Side-chain substitutions in a minibinder against a bacterial recombinase

The surface covered by the binder was a patch of short helices, strands and loops on a bacterial recombinase, where proline, tyrosine and methionine side chains lay among polar groups. The binder was a 75-residue miniprotein with three helices. Nothing was measured at the bench: all structures and outcomes described here were computed.

Target sequence: MEKLDKIFSEYVRIRDADANGYVHCYCCGYPIHWTNAQAMHFMNRRHLGTRFNEENVNAGCPPCNMYQNGNLEAYEAHLIREYGDSIIEKLTMLKTTVTKFAPYEIEEMTKHYKMEVKRLKKEKGL

Starting binder sequence: QDEMLQLTFRMALEFNRRYGGGPWSPESILRMASRRLREAREAYRDADDDEDRREAKADIEFFRELRRRLREAFA

Backbone model:
Amino acid sequence: MEKLDKIFSEYVRIRDADANGYVHCYCCGYPIHWTNAQAMHFMNRRHLGTRFNEENVNAGCPPCNMYQNGNLEAYEAHLIREYGDSIIEKLTMLKTTVTKFAPYEIEEMTKHYKMEVKRLKKEKGL
Amino acid sequence: QDEMLQLTFRMALEFNRRYGGGPWSPESILRMASRRLREAREAYRDADDDEDRREAKADIEFFRELRRRLREAFA
Repeated sequence: MEKLDKIFSEYVRIRDADANGYVHCYCCGYPIHWTNAQAMHFMNRRHLGTRFNEENVNAGCPPCNMYQNGNLEAYEAHLIREYGDSIIEKLTMLKTTVTKFAPYEIEEMTKHYKMEVKRLKKEKGL
Repeated sequence: QDEMLQLTFRMALEFNRRYGGGPWSPESILRMASRRLREAREAYRDADDDEDRREAKADIEFFRELRRRLREAFA
């Protein structure tokens, strides 16, 4: 699980970076280089049903991620703006769904995101 | 870890300076750092294995030092 957590975080930060490597924090909009950004979970990271959901995890700055539960209004507003009004209901359902990962599923997800990170770095010149 | 600590500290000061109030007031920033330190100490006490305990200990050290720097900067 630790390897998957690391590569998924890298994927999210690179996915959200522009061609110059800068992320605009999903909560506050502040620009930060992807190497200094953090993967922020809207539904808490402890919930396996949403832990690796790509809509639930977006790049942000350390101060906004530090608040975890305190900046959720801005995060929610941004998610609704991007995905529409139903996104919160979808993530709530996924968060409450009993979710387990077999070892091979963790390995497949890890391989997938390693390939995606490599592809995105090449595409963006990072 | 020292680089992330410095970045977090500098950005907290910048956000206080830029936005001034609400969640970015000195009081709110210090309250949040204290809450995170308390949570890390609880996680350390409640850790089930060595990996979780090491992670909790790293968090304690991070937020203790962050809070110390913030207190000095806001004094």

In the starting model, the binder's first helix lay across target Tyr30, Ile32, Pro62 and Pro63, while the following loop and the other helices met target Met66 and Tyr67. Each variant was made from, and compared with, the best design so far, called the template.

1. L66V shortened a leucine in the binder's third helix that had only grazed target Met66. Per the model, L66V probably impaired recognition of the target, and the template was kept. The variant could not be placed reliably on the target. So faint a contact explains little, but valine branches close to the backbone and suits helices less well than leucine, so the binder's own structure may have suffered.

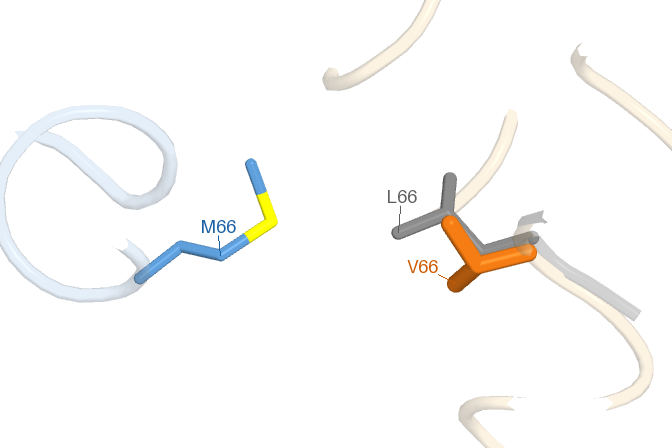
L66V near target Met66, with the variant overlaid on the template's pose, the old side chain in gray, the new one in orange and target residues in blue. Only one of the repeated predictions is pictured each time, with dashes for its possible hydrogen bonds; the discussion ignores those that don't recur across predictions.

2. M11S replaced a first-helix methionine that had nestled among target Tyr30, Ile32, Cys61, Pro62 and Pro63. Put simply, M11S was predicted to make the binder stick less tightly, and it was discarded. No dependable binding arrangement emerged. Methionine is long and flexible enough to mold itself to an uneven nonpolar surface, which a small, polar serine would presumably leave unfilled.

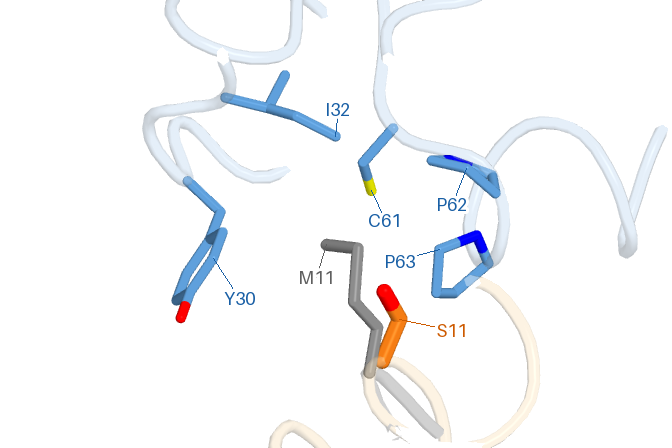
M11S, superimposed on the template's pose, with target Tyr30, Ile32, Cys61, Pro62 and Pro63.

3. R36M exchanged an arginine in the binder's second helix that had formed a hydrogen bond to the backbone of target Met66. The substitution appeared detrimental to predicted binding and was not adopted. The position of this variant on the target was uncertain. Methionine has much of arginine's length but cannot donate a side-chain hydrogen bond, suggesting that the polar tip mattered here.

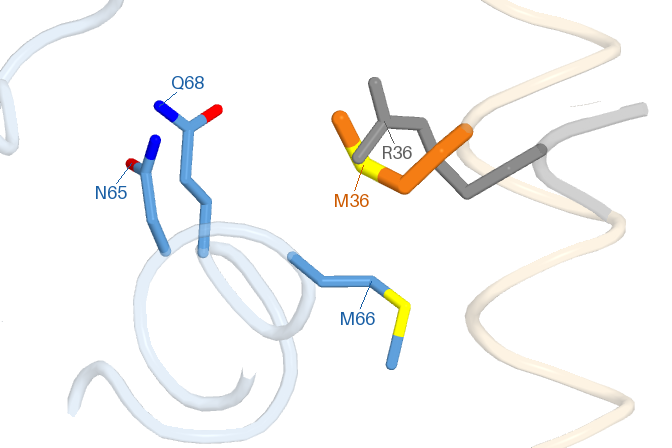
R36M with target Asn65, Met66 and Gln68.

4. S28N enlarged a second-helix serine that had brushed against target Tyr67. Per the model, S28N probably enhanced recognition of the target, and the variant became the template. Binder Asn28 touched Tyr67 just as lightly as serine had, so the contacts did not account for the gain.

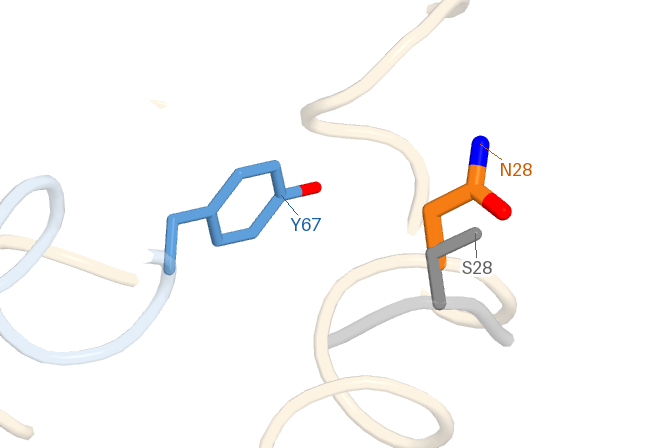
S28N beside target Tyr67.

5. E14D removed one methylene group from a first-helix glutamate that had made slight contact with target Tyr30. Put simply, the binder was expected to stick far less tightly with E14D, so Glu14 stayed. The model gave no trustworthy placement for the variant. The marginal contact did not explain a loss this large. Aspartate is a poorer helix former than glutamate, and it may have unsettled a helix that supplied much of the interface.

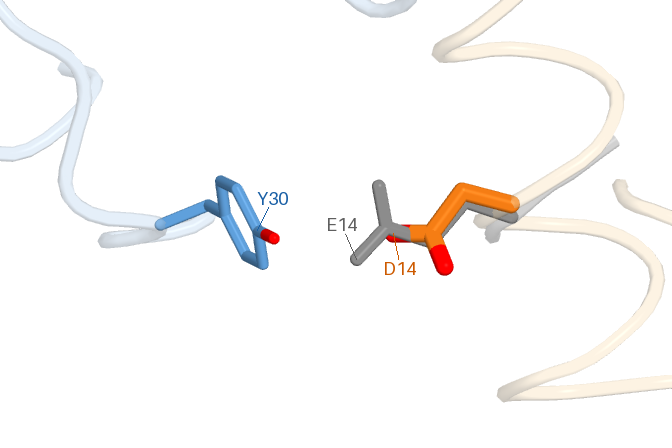
E14D beside target Tyr30.

6. P23R and N28A were introduced together. Pro23, in the binder's loop, had rested against target Tyr67 and hydrogen-bonded to it through its own backbone, while binder Asn28 had skimmed the same tyrosine. The pair appeared beneficial to predicted binding, and both entered the template. Arg23 preserved the proline's interactions and added a hydrogen bond to the backbone of target Gly70, while Ala28 remained in light contact with Tyr67.

Elsewhere, binder Thr8 settled against target Met66, and binder Glu51 formed a salt bridge with target Arg51. Binder Arg36 gained a hydrogen bond to target Gln68 but lost one to the backbone of target Asn65, and binder Met4 left target Pro62. Arginine's reach offered a plausible explanation for the gain, although this variant could not separate the two substitutions.

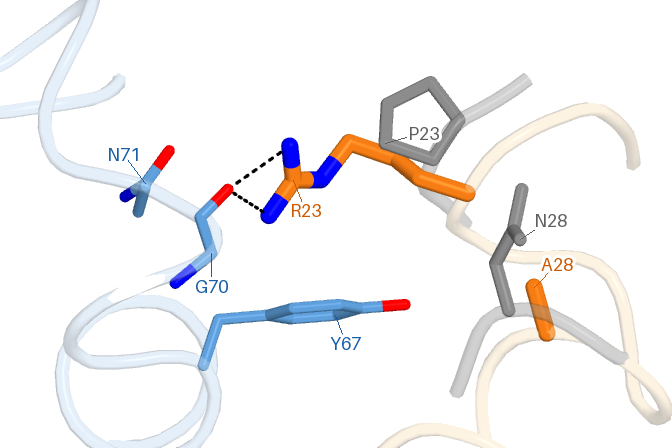
P23R and N28A with target Tyr67, Gly70 and Asn71.

7. W24K and L66W removed one tryptophan and introduced another. Binder Trp24, in the loop, had lain against target Pro63 and Tyr67, and binder Leu66 by now leaned on target Met66. Per the model, the pair probably impaired recognition severely, and neither was kept. No clear bound arrangement was found. Lysine lacks the broad, flat face that tryptophan offers to proline and tyrosine rings, and a tryptophan at binder position 66 may have been too bulky. Either change could have been responsible.

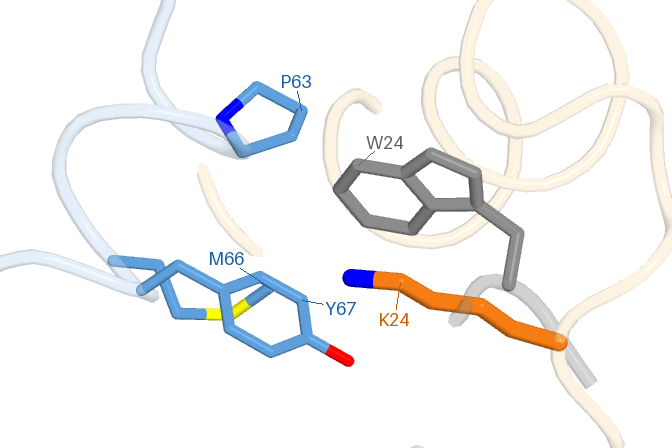
W24K, with the variant laid over the template's pose, near target Pro63, Met66 and Tyr67.

8. I29L swapped a second-helix isoleucine, at the fringe of target Tyr67, for its isomer. Put simply, I29L was predicted to make the binder stick more tightly, and it was carried forward. Leu29 lightly touched both target Met66 and Tyr67, and binder Met4 regained its contact with target Pro62. Leucine branches farther from the backbone and is more comfortable in a helix, so it may have helped seat the binder without making a major contact itself.

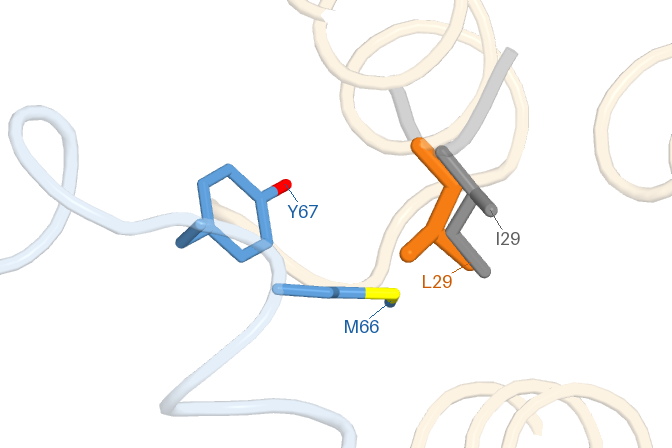
I29L with target Met66 and Tyr67.

9. R36Q returned to binder Arg36, which in this template hydrogen-bonded to the backbone of target Met66 and both hydrogen-bonded to and lay along target Gln68. In the model, R36Q appeared detrimental to binding, and arginine was retained. Gln36 formed hydrogen bonds to the backbone of Met66 and Tyr67 but no longer engaged Gln68. Taken with R36M, this suggested that neither length nor hydrogen bonding was enough alone, and that arginine suited the site by combining them with a positive charge.

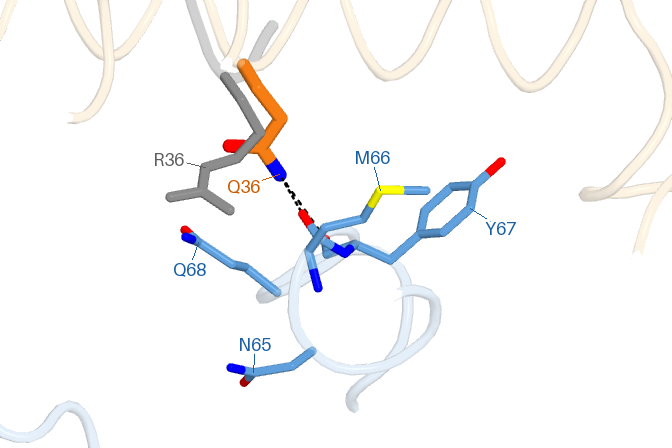
R36Q with target Asn65, Met66, Tyr67 and Gln68.

10. L7A trimmed a first-helix leucine that had pressed against target Asn36 and Pro62. Per the model, L7A probably weakened recognition greatly, and the template stood. Ala7 made no lasting contact with the target. Binder Met4 also lost Pro62, and binder Arg23 lost its hydrogen bond to the backbone of target Gly70. A methyl group was evidently too short to bridge the gap, and the more distant losses suggested that leucine had helped steady the whole binder.

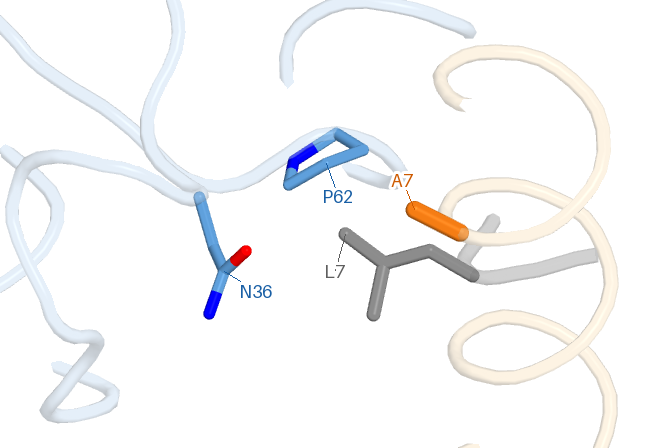
L7A with target Asn36 and Pro62.

11. M32W put a large aromatic ring in place of a second-helix methionine that had fitted against target Met66 and Tyr67. Put simply, M32W was computed to make the binder stick much less tightly, and it was dropped. The model could not settle on a complex. Both residues are hydrophobic, so shape was the likely problem: a rigid indole ring may not fit where a slender chain can bend.

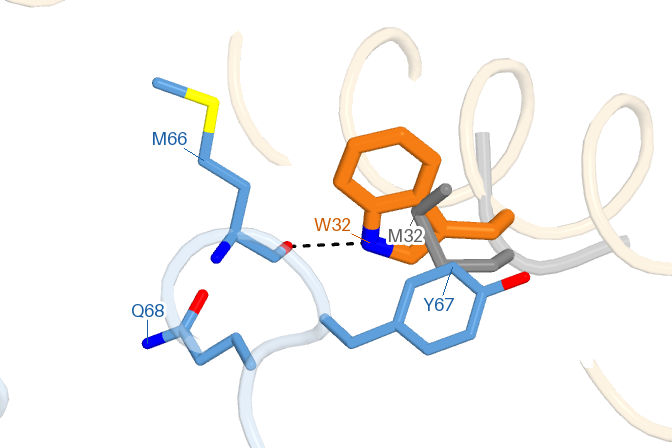
M32W with target Met66, Tyr67 and Gln68.

12. E3W, Y19D and S34A changed the binder's first helix, loop and second helix, respectively. Glu3 and Ser34 had made no persistent target contact, and Tyr19 had only grazed target Tyr30. The combination appeared beneficial to predicted binding, and all three joined the template. Trp3 brushed target Thr35 and Asn36, while Asp19 and Ala34 had no stable contact with the target. The tryptophan may have extended the interface a little, and alanine may have stabilized its helix, but none of the three could be credited individually.

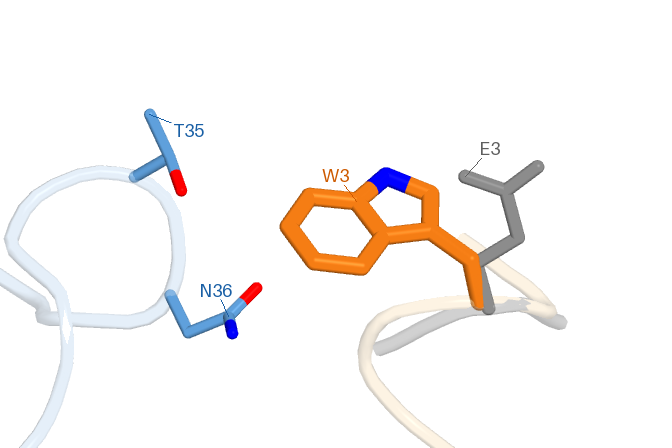
E3W near target Thr35 and Asn36.

13. R23H, E55Q and F63L altered the loop and third helix. Binder Arg23 had lain against target Tyr67, bonded to it through the backbone, and by this stage hydrogen-bonded to target Asn71. Binder Glu55 had formed a salt bridge with target Arg45, and binder Phe63 had rested on target Met66. Per the model, the set probably impaired recognition sharply, and it was rejected.

His23 kept the Tyr67 interactions but not the bond to Asn71, neutral Gln55 only skimmed Arg45, and the smaller Leu63 fell out of regular contact. Binder Arg36 came to lie against Met66 but lost its hydrogen bond to target Gln68, and the salt bridge from binder Glu51 to target Arg51 disappeared. Each substitution gave up an interaction, so the cost may have been shared.

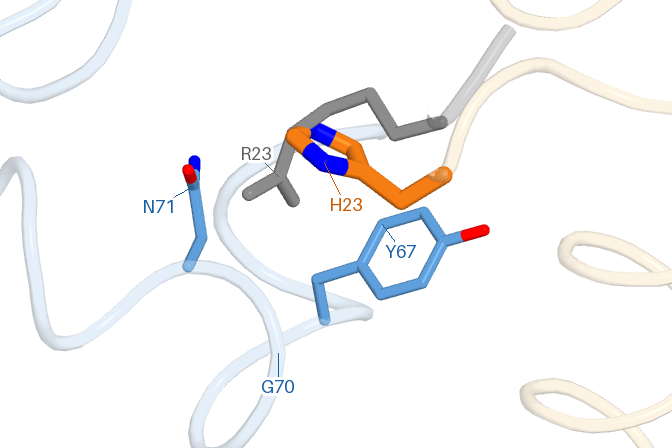
R23H with target Tyr67, Gly70 and Asn71.

14. R23A, A28G and R68E came next. Binder Arg23 had engaged target Tyr67 and Asn71, binder Ala28 now had a backbone hydrogen bond to Tyr67, and Arg68, in the binder's third helix, had no consistent target contact. Put simply, the trio was predicted to make the binder stick far less tightly, and the template was unchanged.

Ala23 held on to Tyr67 but lost Asn71, Gly28 retained only a faint contact with Tyr67, and Glu68 remained out of steady contact. Binder Arg54 gained a salt bridge with target Glu2, while binder Glu51 lost its bridge with target Arg51. Glycine's flexibility may have loosened the second helix, though its effect could not be distinguished from those of the two arginine replacements.

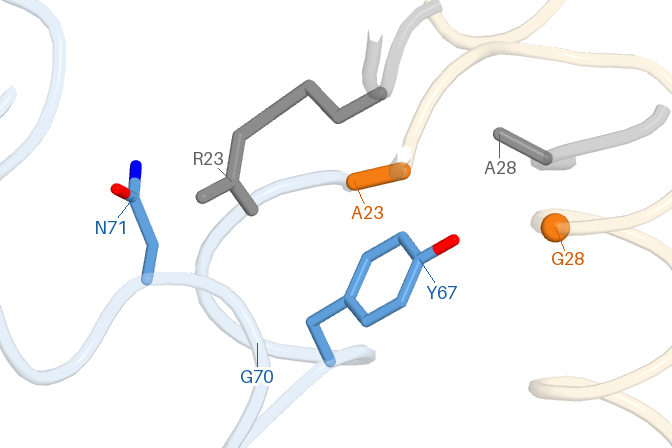
R23A and A28G with target Tyr67, Gly70 and Asn71.

15. R23P, made alone, restored the starting proline in place of the binder arginine that contacted target Tyr67 and Asn71. The reversion appeared detrimental to modelled binding, so Arg23 remained. Pro23 still lay against Tyr67 and kept the backbone hydrogen bond, but the bond to Asn71 was gone, as was the bridge between binder Glu51 and target Arg51. This comparison isolated the benefit of arginine over proline, which probably lay in reaching a polar partner beyond the tyrosine.

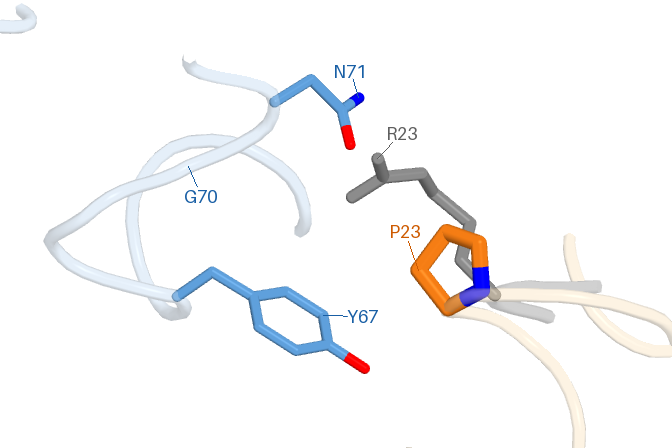
R23P with target Tyr67, Gly70 and Asn71.

16. R23E and W24F changed neighbors in the binder's loop. Arg23 had engaged target Tyr67 and Asn71, and Trp24 had covered target Pro63 and Tyr67. Per the model, the pair probably impaired recognition severely, and it was set aside. Glu23 was left with only a glancing contact to Tyr67, and Phe24 with one to Pro63. Binder Arg35 lost a hydrogen bond to the Tyr67 backbone, binder Arg36 lost its bond to target Gln68, and the bridge from binder Glu51 to target Arg51 broke. The reversed charge, the smaller ring or both may have loosened the loop's hold on Tyr67.

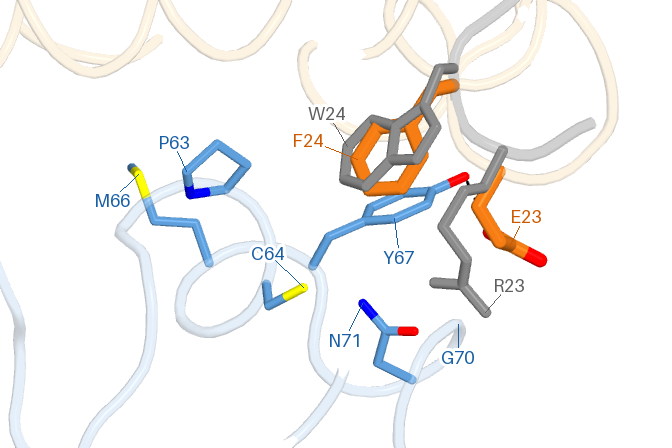
R23E and W24F with target Pro63, Met66, Tyr67, Gly70 and Asn71.

The best design overall was variant 12, which differed from the start by E3W, Y19D, P23R, S28A, I29L and S34A. Its predicted binding was far better than that of the starting design, and its interface was modelled with confidence.

Final binder sequence: QDWMLQLTFRMALEFNRRDGGGRWSPEALLRMAARRLREAREAYRDADDDEDRREAKADIEFFRELRRRLREAFA

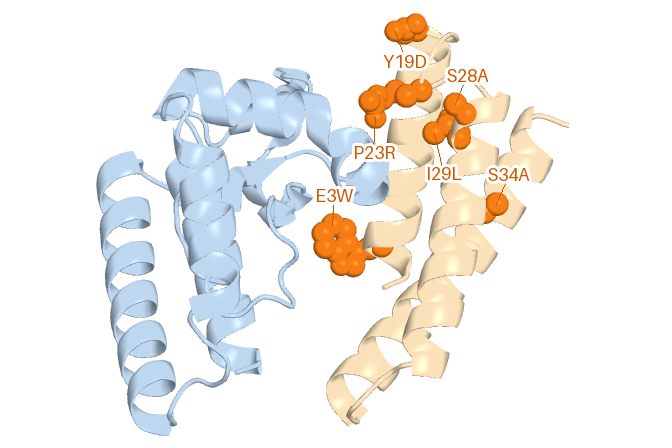
The whole final complex, with the target in pale blue, the binder in pale orange and the side chains that differ from the start as orange spheres.

For this target, the predictions favored substantial nonpolar side chains over the patch around its Tyr30, Ile32, Pro62 and Pro63. Binder Leu7 and Met11 carried this region, and each fared poorly when shortened. Binder Met4, Thr8, Phe15 and Arg18 also lay there but were never varied. Around target Met66 and Tyr67, the predictions favored a flexible methionine at binder position 32, accompanied by Trp24 and Phe63, although these two aromatics were only replaced alongside other changes.

At the polar rim, the model preferred long hydrogen-bond donors: binder Arg23 reaching target Asn71, and binder Arg36 reaching target Gln68 and the Met66 backbone. Binder Ala28 and Arg35 added hydrogen bonds to Tyr67, and binder Glu51 and Glu55 paired with target Arg51 and Arg45, respectively, though the worth of these interactions was not isolated. The predictions argued against shrinking Leu7 or Met11, crowding position 32, and giving up the arginines at 23 and 36. They also favored Glu14, Leu29 and Leu66 over similar residues less suited to a helix, even though these binder positions lay at the margins of the interface.